Study questions: a minibinder against inorganic pyrophosphatase

The target is inorganic pyrophosphatase, and the binder is a 74-residue minibinder.

Target sequence: MHYWHDLPTGKNPPEVVDAVIEIPTNERNKYELDKDHGVFRLDRVLHSAVHYPGDYGFLPRTLGDDGDPLDVLVITTIPVFTGCLVECRPIGLFHLIDRGRSDEKVLAVPTGDPFAEDIHGLGDVPQHTLKEIEHFFQVYKDLEGVTTRTRGFEGAEEARAAILQAMELYRKTYGPKKPRKPAKPSKPAAKPAKAAKKR

Starting binder, the first current lead: GLTEEEAFAARYKARFTRRFPGLDLSDPEDYAFFERRALAFYLYYLRRKNGGLPADPRESLARLRAALAALARQ

Co-folded model of the target and the binder:
């Protein structure tokens, strides 16, 4: 099972989506999905004494222009764990520029959290929460010698549009294919043809 | 009259510049941001209008790209 390829984007995307959490709220360990093996890997410990301001991960079966799945930050009251699947509602879209490249992050809230029941857009989130999220992404790589800059937030409609765009790019790139036979060990000169993973 | 894509492009540009008033659409980085957001929002618009995602939006997206480029030169 591959968290990116074998899970749906959700029951009703883009209005309600499923986030695979890589890095729980208050965590400083930067866990990432290893796309080749489909398991979680410790990429690094953040060099700065800062911690993720929400449960951070990605949306399955989405693809951005950078070849990675679309990122999501889920505002939770109690952190989940790495590999947890969280049903959530998009409420905004955050724009980061990382090494000169655009990096979009969906802001969402869990549908199963009663404290988030009335949160449908950025206007329903305390302003200081948004300031902390923006500040975290502005500074979190400073001691690693990487400068980031932010373009701020857009609303929930823009988040839903970004999700649809990323789902469409994924579908175009990885869309339904015939089931692939399991790869067999072979001499170095031969590898299985790329195909949809079968069971 | 305007095509659907030309009308959308004009409305979207107005929305975009209100949200990001400091961007310069003659700058390639800012234009790429504008275009990417416009294409995404157009798919969202079509989904709402038609009750689902279009099966093949390629020709419509090409017309939208042309309309966006024309507006950015104004």
């Amino acid at each position: 099972m591959h968290y990116w390829h074998d899970l749906p984007t959700g029951k009703n995307p883009p209005e309600v989506v499923d986030a695979v959490i890589e890095i729980p709220t208050n965590e400083r360990n930067k866990y990432e999905l290893d796309k080749d093996h489909g398991v979680f890997r410790l990429d690094r410990v953040l060099h700065s004494a800062v911690h993720y301001p929400g449960d951070y991960g990605f949306l399955p079966r989405t693809l951005g222009d950078d070849g990675d799945p679309l990122d999501v930050l889920v505002i939770t009251t109690i952190p989940v764990f790495t590999g947890c699947l969280v049903e959530c509602r998009p409420i905004g879209l955050f724009h980061l520029i990382d090494r000169g490249r655009s990096d979009e992050k969906v802001l969402a809230v869990p549908t199963g959290d009663p404290f988030a029941e009335d949160i449908h857009g950025l206007g329903d989130v305390p302003q200081h929460t948004l300031k902390e999220i923006e500040h975290f992404f502005q500074v979190y790589k400073d001691l690693e010698g990487v400068t980031t800059r932010t373009r701020g937030f857009e609303g929930a409609e823009e988040a839903r549009a970004a999700i649809l765009q990323a789902m469409e790019l994924y579908r175009k790139t990885y869309g339904p294919k015939k089931p692939r036979k399991p790869a067999k060990p072979s001499k170095p000169a031969a590898k299985p043809a790329k195909a949809a993973k079968k069971r | 009259g305007l095509t659907e894509e030309e009308a959308f492009a004009a409305r979207y540009k107005a929305r975009f510049t209100r949200r990001f008033p400091g961007l310069d659409l003659s700058d390639p980085e800012d234009y790429a941001f504008f275009e990417r957001r416009a294409l995404a929002f157009y798919l969202y618009y079509l989904r709402r209008k038609n009750g689902g995602l279009p099966a093949d939006p390629r020709e419509s997206l090409a017309r939208l790209r042309a309309a966006l480029a024309a507006l950015a030169r104004q």

Every structure and every binding effect described here is a computational prediction; none has been measured.

Does the R58T mutant, altered in helix 3 of the binder, show enhanced affinity over the current lead?

Prediction: Yes, enhanced. The gain is plain, and R58T is carried forward. Binder Arg58 has no steady contact with the target, and Thr58 only grazes target Lys172. The contacts therefore say little about the gain. One inference is that removing a positive charge near a target lysine eases some repulsion.

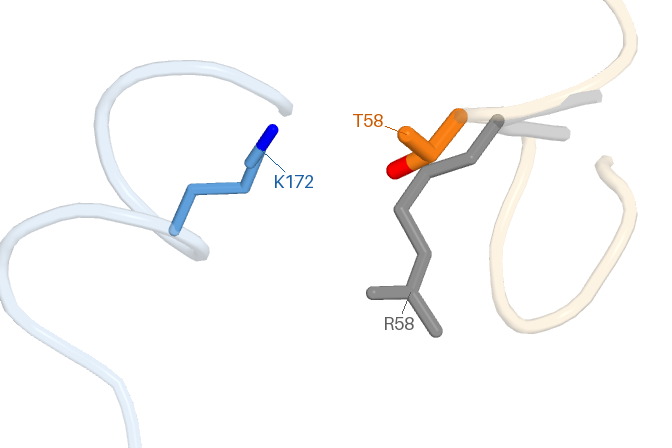
R58T in close-up, with the old side chain in gray, the new one in orange and target Lys172 in blue. Only one of the repeated predictions is pictured each time, with dashes for its possible hydrogen bonds; a bond that most other predictions lack is treated as absent in the text.

Is complex formation with the target favoured or disfavoured by R47H, a substitution in binder helix 2?

Prediction: Favoured. The improvement is plain, and the mutant becomes the current lead. Binder Arg47 packs against target Pro14 and Leu164, forms a salt bridge with target Glu15 and hydrogen-bonds through its side chain to the backbone of target Pro13. His47 keeps only the packing. Elsewhere, binder Arg15 loses its salt bridges with target Glu157 and Glu158, while binder Arg19 gains one with target Glu154 and binder Leu23 comes to rest on target Arg151. A likely reason is that a compact aromatic ring suits the proline and leucine better than a long charged chain, even at the cost of polar contacts.

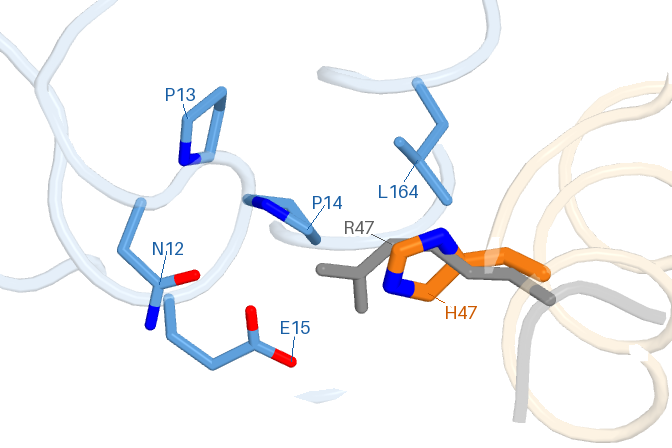
R47H in close-up, with target Asn12, Pro13, Pro14, Glu15 and Leu164 drawn.

I need a binder at least as good as the current lead. Does the F33D mutant, changed in helix 2, clear that bar?

Prediction: No, it falls short, and by a wide margin. The lead is unchanged. Binder Phe33 packs against target His95 and Arg151, two strand residues. Asp33 forms a salt bridge with Arg151 but gives up the contact with His95. Binder Glu29 also loses its salt bridge with Arg151, and binder Asp56 loses one with target Arg171. The inference is that one new charge pair does not repay the loss of a large aromatic surface.

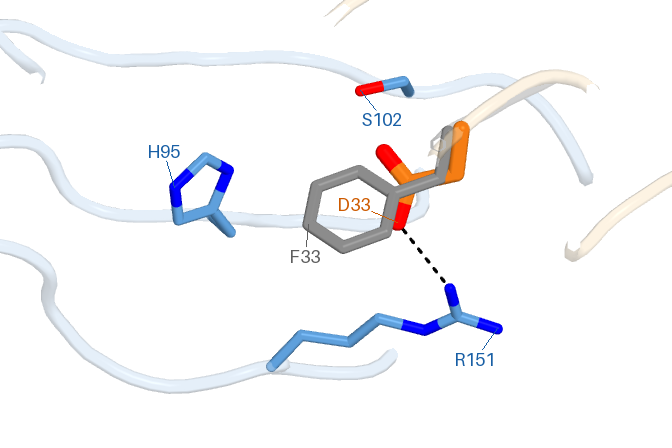
F33D in close-up, with target His95, Ser102 and Arg151 drawn.

Should A55E, a substitution in a binder loop, be considered a gain-of-binding variant?

Prediction: No, binding is neutral. The mutant ranks level with the current lead and is not carried forward. Ala55 lies at the edge of the interface, with only a slight touch on target Arg171, and Glu55 does no more. Opposite charges could in principle attract here, but no steady salt bridge appears in the model, which fits the flat result.

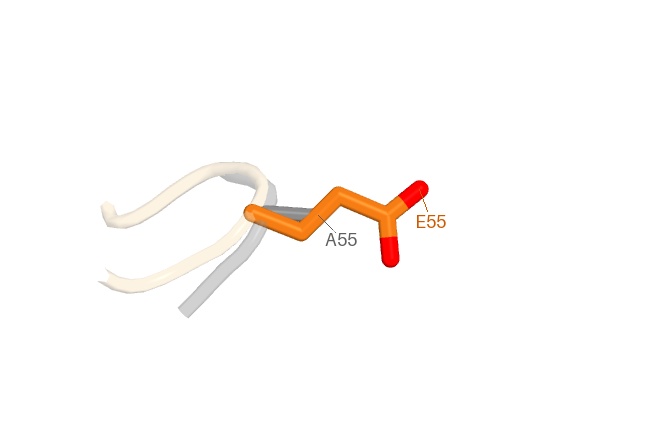
A55E in close-up, with no target residue close enough to be drawn.

Is binding to the target preserved in the A40V mutant, altered in helix 2?

Prediction: No, it's reduced, and heavily. The lead stays as it was. Binder Ala40 packs on target Ala161 and Gln165, both in a helix, and Val40 touches the same two residues. Around it, though, the backbone of binder Arg36 loses its hydrogen bond to Gln165, and binder Leu23 loses its contact with target Arg151. Binder Arg37 picks up contacts with target His95 and Glu104, without rescuing the mutant. Valine is bulkier than alanine, so crowding at this close contact is a reasonable inference.

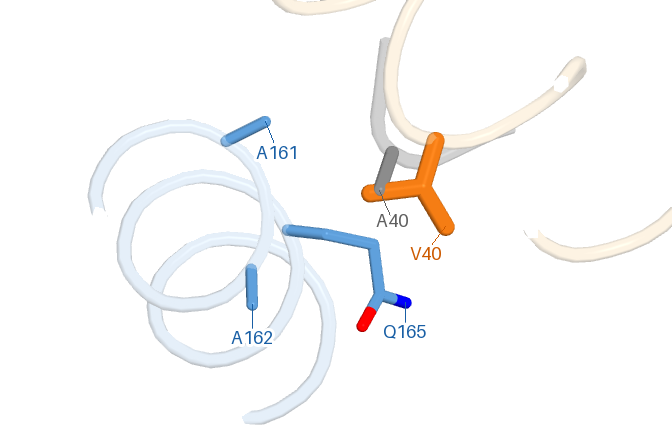
A40V in close-up, with target Ala161, Ala162 and Gln165 drawn.

Does the L23F mutant, changed in a binder loop, show enhanced affinity over the current lead?

Prediction: No, diminished, and by a large amount. The substitution is dropped. Binder Leu23 rests against target Arg151, but Phe23 finds no steady partner on the target. Nearby, binder Asp30 loses its salt bridge with Arg151 and binder Phe33 loses its packing on target His95. The larger ring probably does not fit where leucine does, though the model does not show which loss matters most.

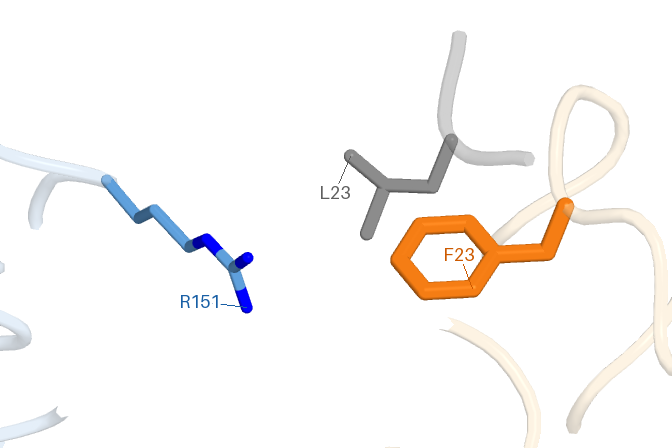
L23F in close-up, with target Arg151 drawn.

Is complex formation with the target favoured or disfavoured by F33Y, in helix 2?

Prediction: Disfavoured. The drop is plain, and the lead is kept. Binder Phe33 packs on target His95 and Arg151, whereas Tyr33 holds no steady contact with either. Binder Glu29 loses its salt bridges with target Arg149 and Arg151 as well. Binder Phe41 gains packing on target Glu157 and Ala161, and binder His47 gains a hydrogen bond to target Glu15, but these do not make up the difference. Tyrosine differs from phenylalanine only by a hydroxyl, so the inference is that this spot does not readily accept the added polar group.

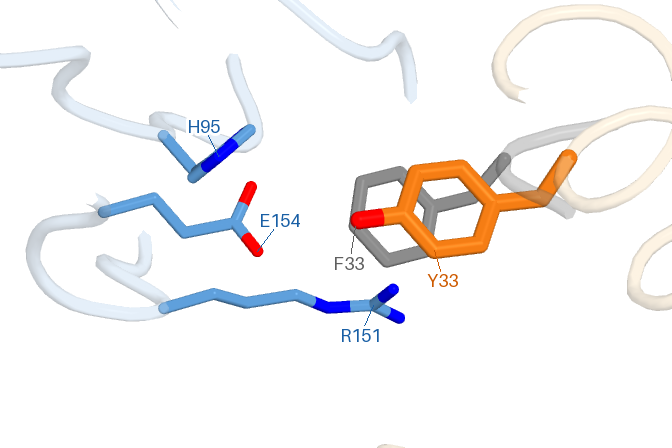
F33Y in close-up, with target His95, Arg151 and Glu154 drawn.

I need a binder at least as good as the current lead. Does the L43I mutant, altered in helix 2, clear that bar?

Prediction: Yes, it matches it. With no advantage, it does not replace the lead. Binder Leu43 packs on target Gln165 and Glu168; Ile43 packs on Gln165 and Leu164 instead. Several arginine contacts rearrange too: binder Arg15 gains salt bridges with target Glu157 and Glu158, while binder Arg19 and Arg37 each lose one. The two side chains are alike in size and greasiness, which probably explains the even result.

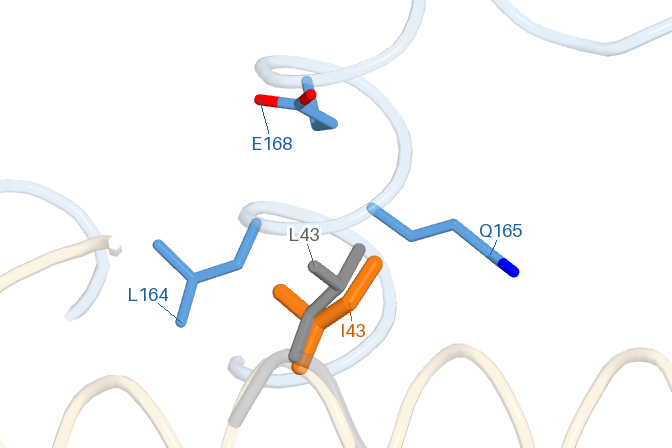
L43I in close-up, with target Leu164, Gln165 and Glu168 drawn.

Should A40Y, in helix 2, be considered a gain-of-binding variant?

Prediction: No, it loses binding, and by a large amount. The lead holds. Binder Ala40 sits against target Ala161 and Gln165. For Tyr40 the model gives no placement that can be trusted, so its contacts cannot be described. The sensible inference is one of size: a large ring has little room where alanine lies against the target helix.

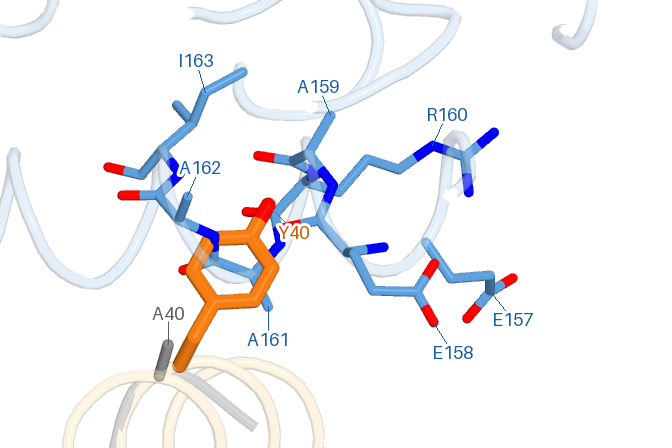
A40Y laid onto the pose of the earlier design, with target residues Glu157 to Ile163 drawn.

Is binding to the target preserved in the Y44I mutant, changed in helix 2?

Prediction: No, it's reduced, by a wide margin. The lead keeps Tyr44. That binder residue packs on target Glu157, Arg160, Ala161 and Leu164, all in one helix. Ile44 keeps the last three but loses Glu157. Binder Arg36 also trades a salt bridge with target Asp65 for a hydrogen bond to target Ser102, and binder His47 comes away from target Pro14. Isoleucine is shorter than tyrosine, so it may simply not reach far enough to cover the whole patch.

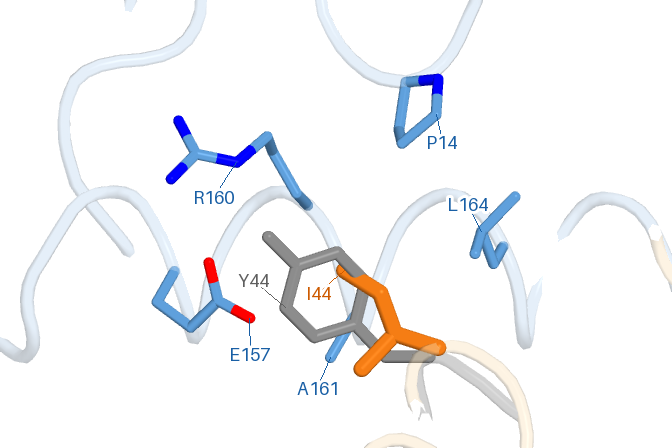
Y44I in close-up, with target Pro14, Glu157, Arg160, Ala161 and Leu164 drawn.

Does the L43P mutant, altered in helix 2, show enhanced affinity over the current lead?

Prediction: No, diminished, and severely. It is set aside. Binder Leu43 packs on target Gln165 and Glu168, and Pro43 has no steady contact with the target. The whole binder also shifts in the model, and the backbone of binder Arg36 loses its hydrogen bond to Gln165. Proline disrupts the middle of a helix, so a disturbed helix 2 is the likely cause.

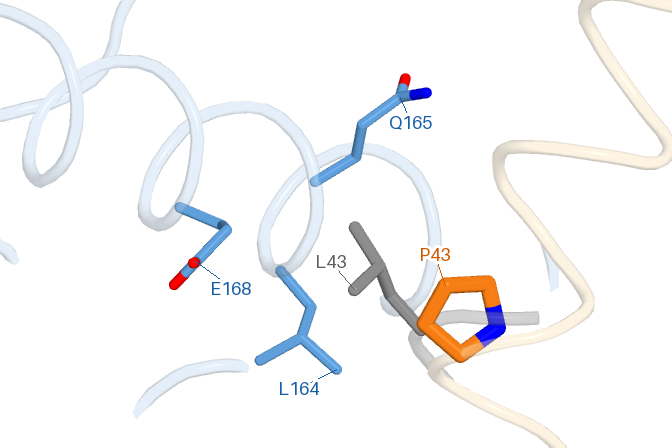
L43P in close-up, with target Leu164, Gln165 and Glu168 drawn.

Is complex formation with the target favoured or disfavoured by H47M, in helix 2?

Prediction: Disfavoured, strongly. His47 remains in the lead. The contacts do not explain this result: binder His47 and Met47 both pack on target Pro14 and Leu164, and binder Phe41 even gains a contact with target Ala161. A tentative inference is that a flexible, non-aromatic chain serves this spot less well than a ring.

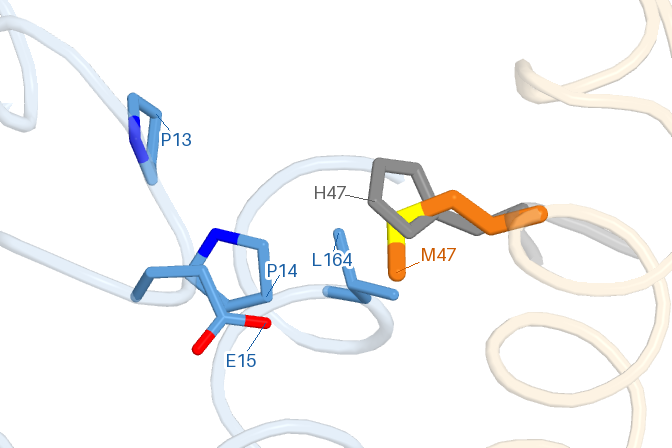
H47M in close-up, with target Pro13, Pro14, Glu15 and Leu164 drawn.

I need a binder at least as good as the current lead. Does the Y44P mutant, changed in helix 2, clear that bar?

Prediction: No, it falls short, by a large amount. The lead is unaltered. Binder Tyr44 covers target Glu157, Arg160, Ala161 and Leu164, but the placement of Pro44 is too uncertain for its contacts to be read. Proline's tendency to break helices is the probable reason.

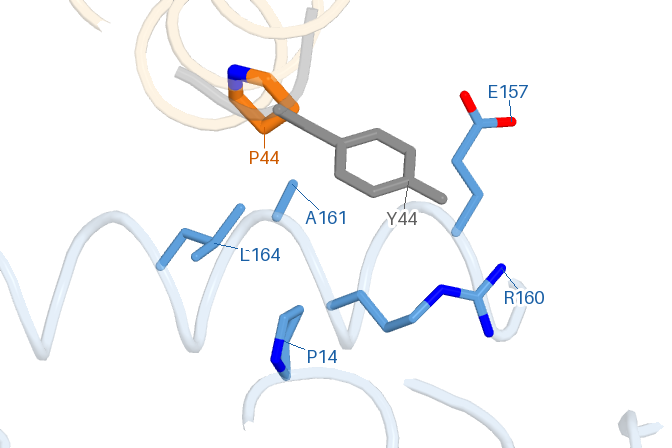
Y44P in close-up, with target Pro14, Glu157, Arg160, Ala161 and Leu164 drawn.

Should F41M, a substitution in helix 2, be considered a gain-of-binding variant?

Prediction: Yes, it gains binding. The improvement is plain, and the mutant becomes the current lead. Binder Phe41 packs on target Glu158; Met41 keeps that contact and adds target Ala161. Elsewhere, binder Arg15 gains salt bridges with target Glu157 and Glu158, while binder Arg19 and Arg37 lose theirs with Glu154 and Glu158, and binder Leu43 loses its contact with target Glu168. A slimmer, more flexible side chain may settle better along this stretch of target helix.

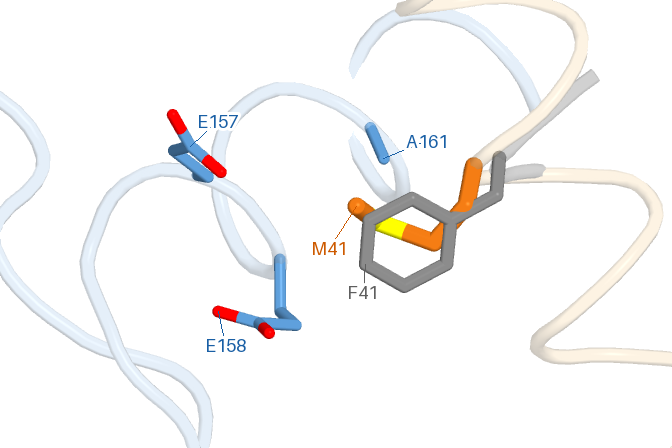
F41M in close-up, with target Glu157, Glu158 and Ala161 drawn.

Is binding to the target preserved in the Y44L mutant, altered in helix 2?

Prediction: Yes, essentially preserved. It only equals the lead, so Tyr44 stays. Binder Tyr44 packs on target Glu157, Arg160, Ala161 and Leu164 and hydrogen-bonds to Arg160. Leu44 loses the hydrogen bond but still packs on all four. Binder Arg48 gains a salt bridge with target Glu15, though it now lies near the like charge of Arg160, and binder Arg15 loses its salt bridge with Glu157. The inference is that covering the full patch counts for more here than the ring or its hydroxyl.

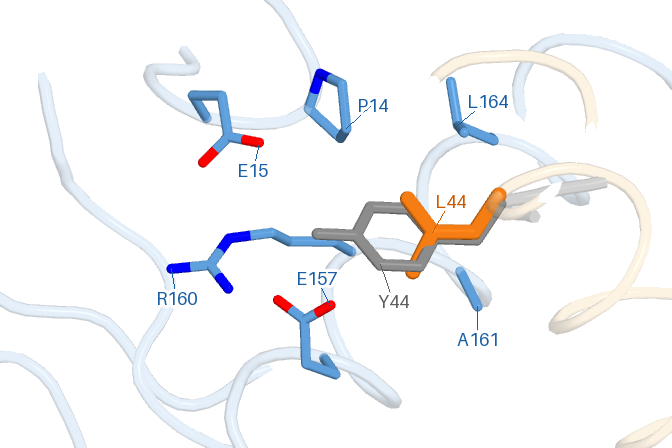
Y44L in close-up, with target Pro14, Glu15, Glu157, Arg160, Ala161 and Leu164 drawn.

Does the H47Y mutant, changed in helix 2, show enhanced affinity over the current lead?

Prediction: No, comparable. The lead keeps His47. Binder His47 packs on target Pro14 and Leu164. Tyr47 does the same, and also packs on and hydrogen-bonds to target Glu15. Binder Arg19 gains a side-chain hydrogen bond to the backbone of target Arg151. These extra contacts bring no predicted benefit; perhaps either aromatic ring already meets the main need at this position.

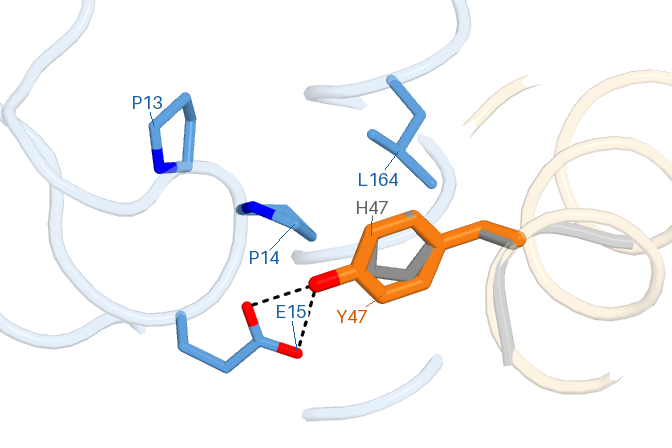
H47Y in close-up, with target Pro13, Pro14, Glu15 and Leu164 drawn.

Is complex formation with the target favoured or disfavoured by E29L, in helix 2?

Prediction: Neither; formation is unaffected. The lead is retained. Binder Glu29 forms salt bridges with target Arg149 and Arg151, while Leu29 only brushes target Gly100 and Arg151. Losing two salt bridges at no predicted cost is surprising. It may be that the price of stripping water from these charges offsets much of what they give back.

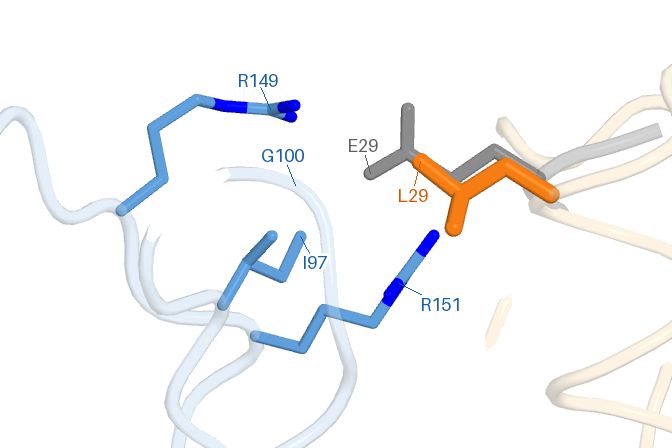
E29L in close-up, with target Ile97, Gly100, Arg149 and Arg151 drawn.

The best design overall is therefore the starting binder with R58T, R47H and F41M together, and it is predicted to bind far better than the start.

Final binder: GLTEEEAFAARYKARFTRRFPGLDLSDPEDYAFFERRALAMYLYYLHRKNGGLPADPTESLARLRAALAALARQ

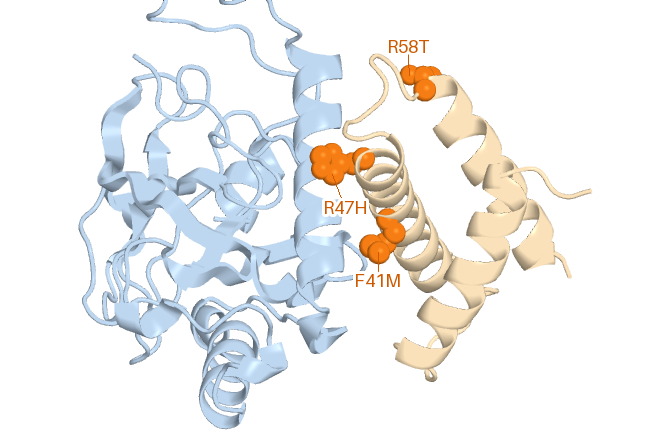
The whole final complex, with the target in pale blue, the binder in pale orange and the side chains that differ from the start as orange spheres.

What does this target want from a binder? The predictions favor a helix 2 that lies closely along the target helix running from Glu157 to Glu168, with side chains matched in size to each spot. Binder position 40 should stay small: alanine fits, while valine and tyrosine both fall far behind. Position 44 needs a side chain that covers Glu157, Arg160, Ala161 and Leu164; tyrosine and leucine do equally well, and isoleucine does not. Position 43 accepts leucine or isoleucine. Position 41 does better with methionine than with phenylalanine, the only pair compared there.

Position 47, facing target Pro14 and Leu164, favors an aromatic ring: histidine and tyrosine rank level, histidine beats arginine, and methionine does poorly. Position 33, facing target His95 and Arg151, favors phenylalanine over both aspartate and tyrosine. In the loop at position 23, leucine is preferred to phenylalanine.

Charge calls for more caution. The target offers acidic partners such as Glu104, Glu154, Glu157 and Glu158, and binder arginines meet them in the final model, but no substitution tested those arginines directly. Salt bridges gained or lost do not by themselves track the outcome, as positions 29, 33 and 47 show. Near target Lys172, removing a positive charge at position 58 is favored, though the reason is uncertain. Above all, the predictions advise against proline within helix 2, extra bulk at position 40, and trading well-placed packing for a single new charge pair.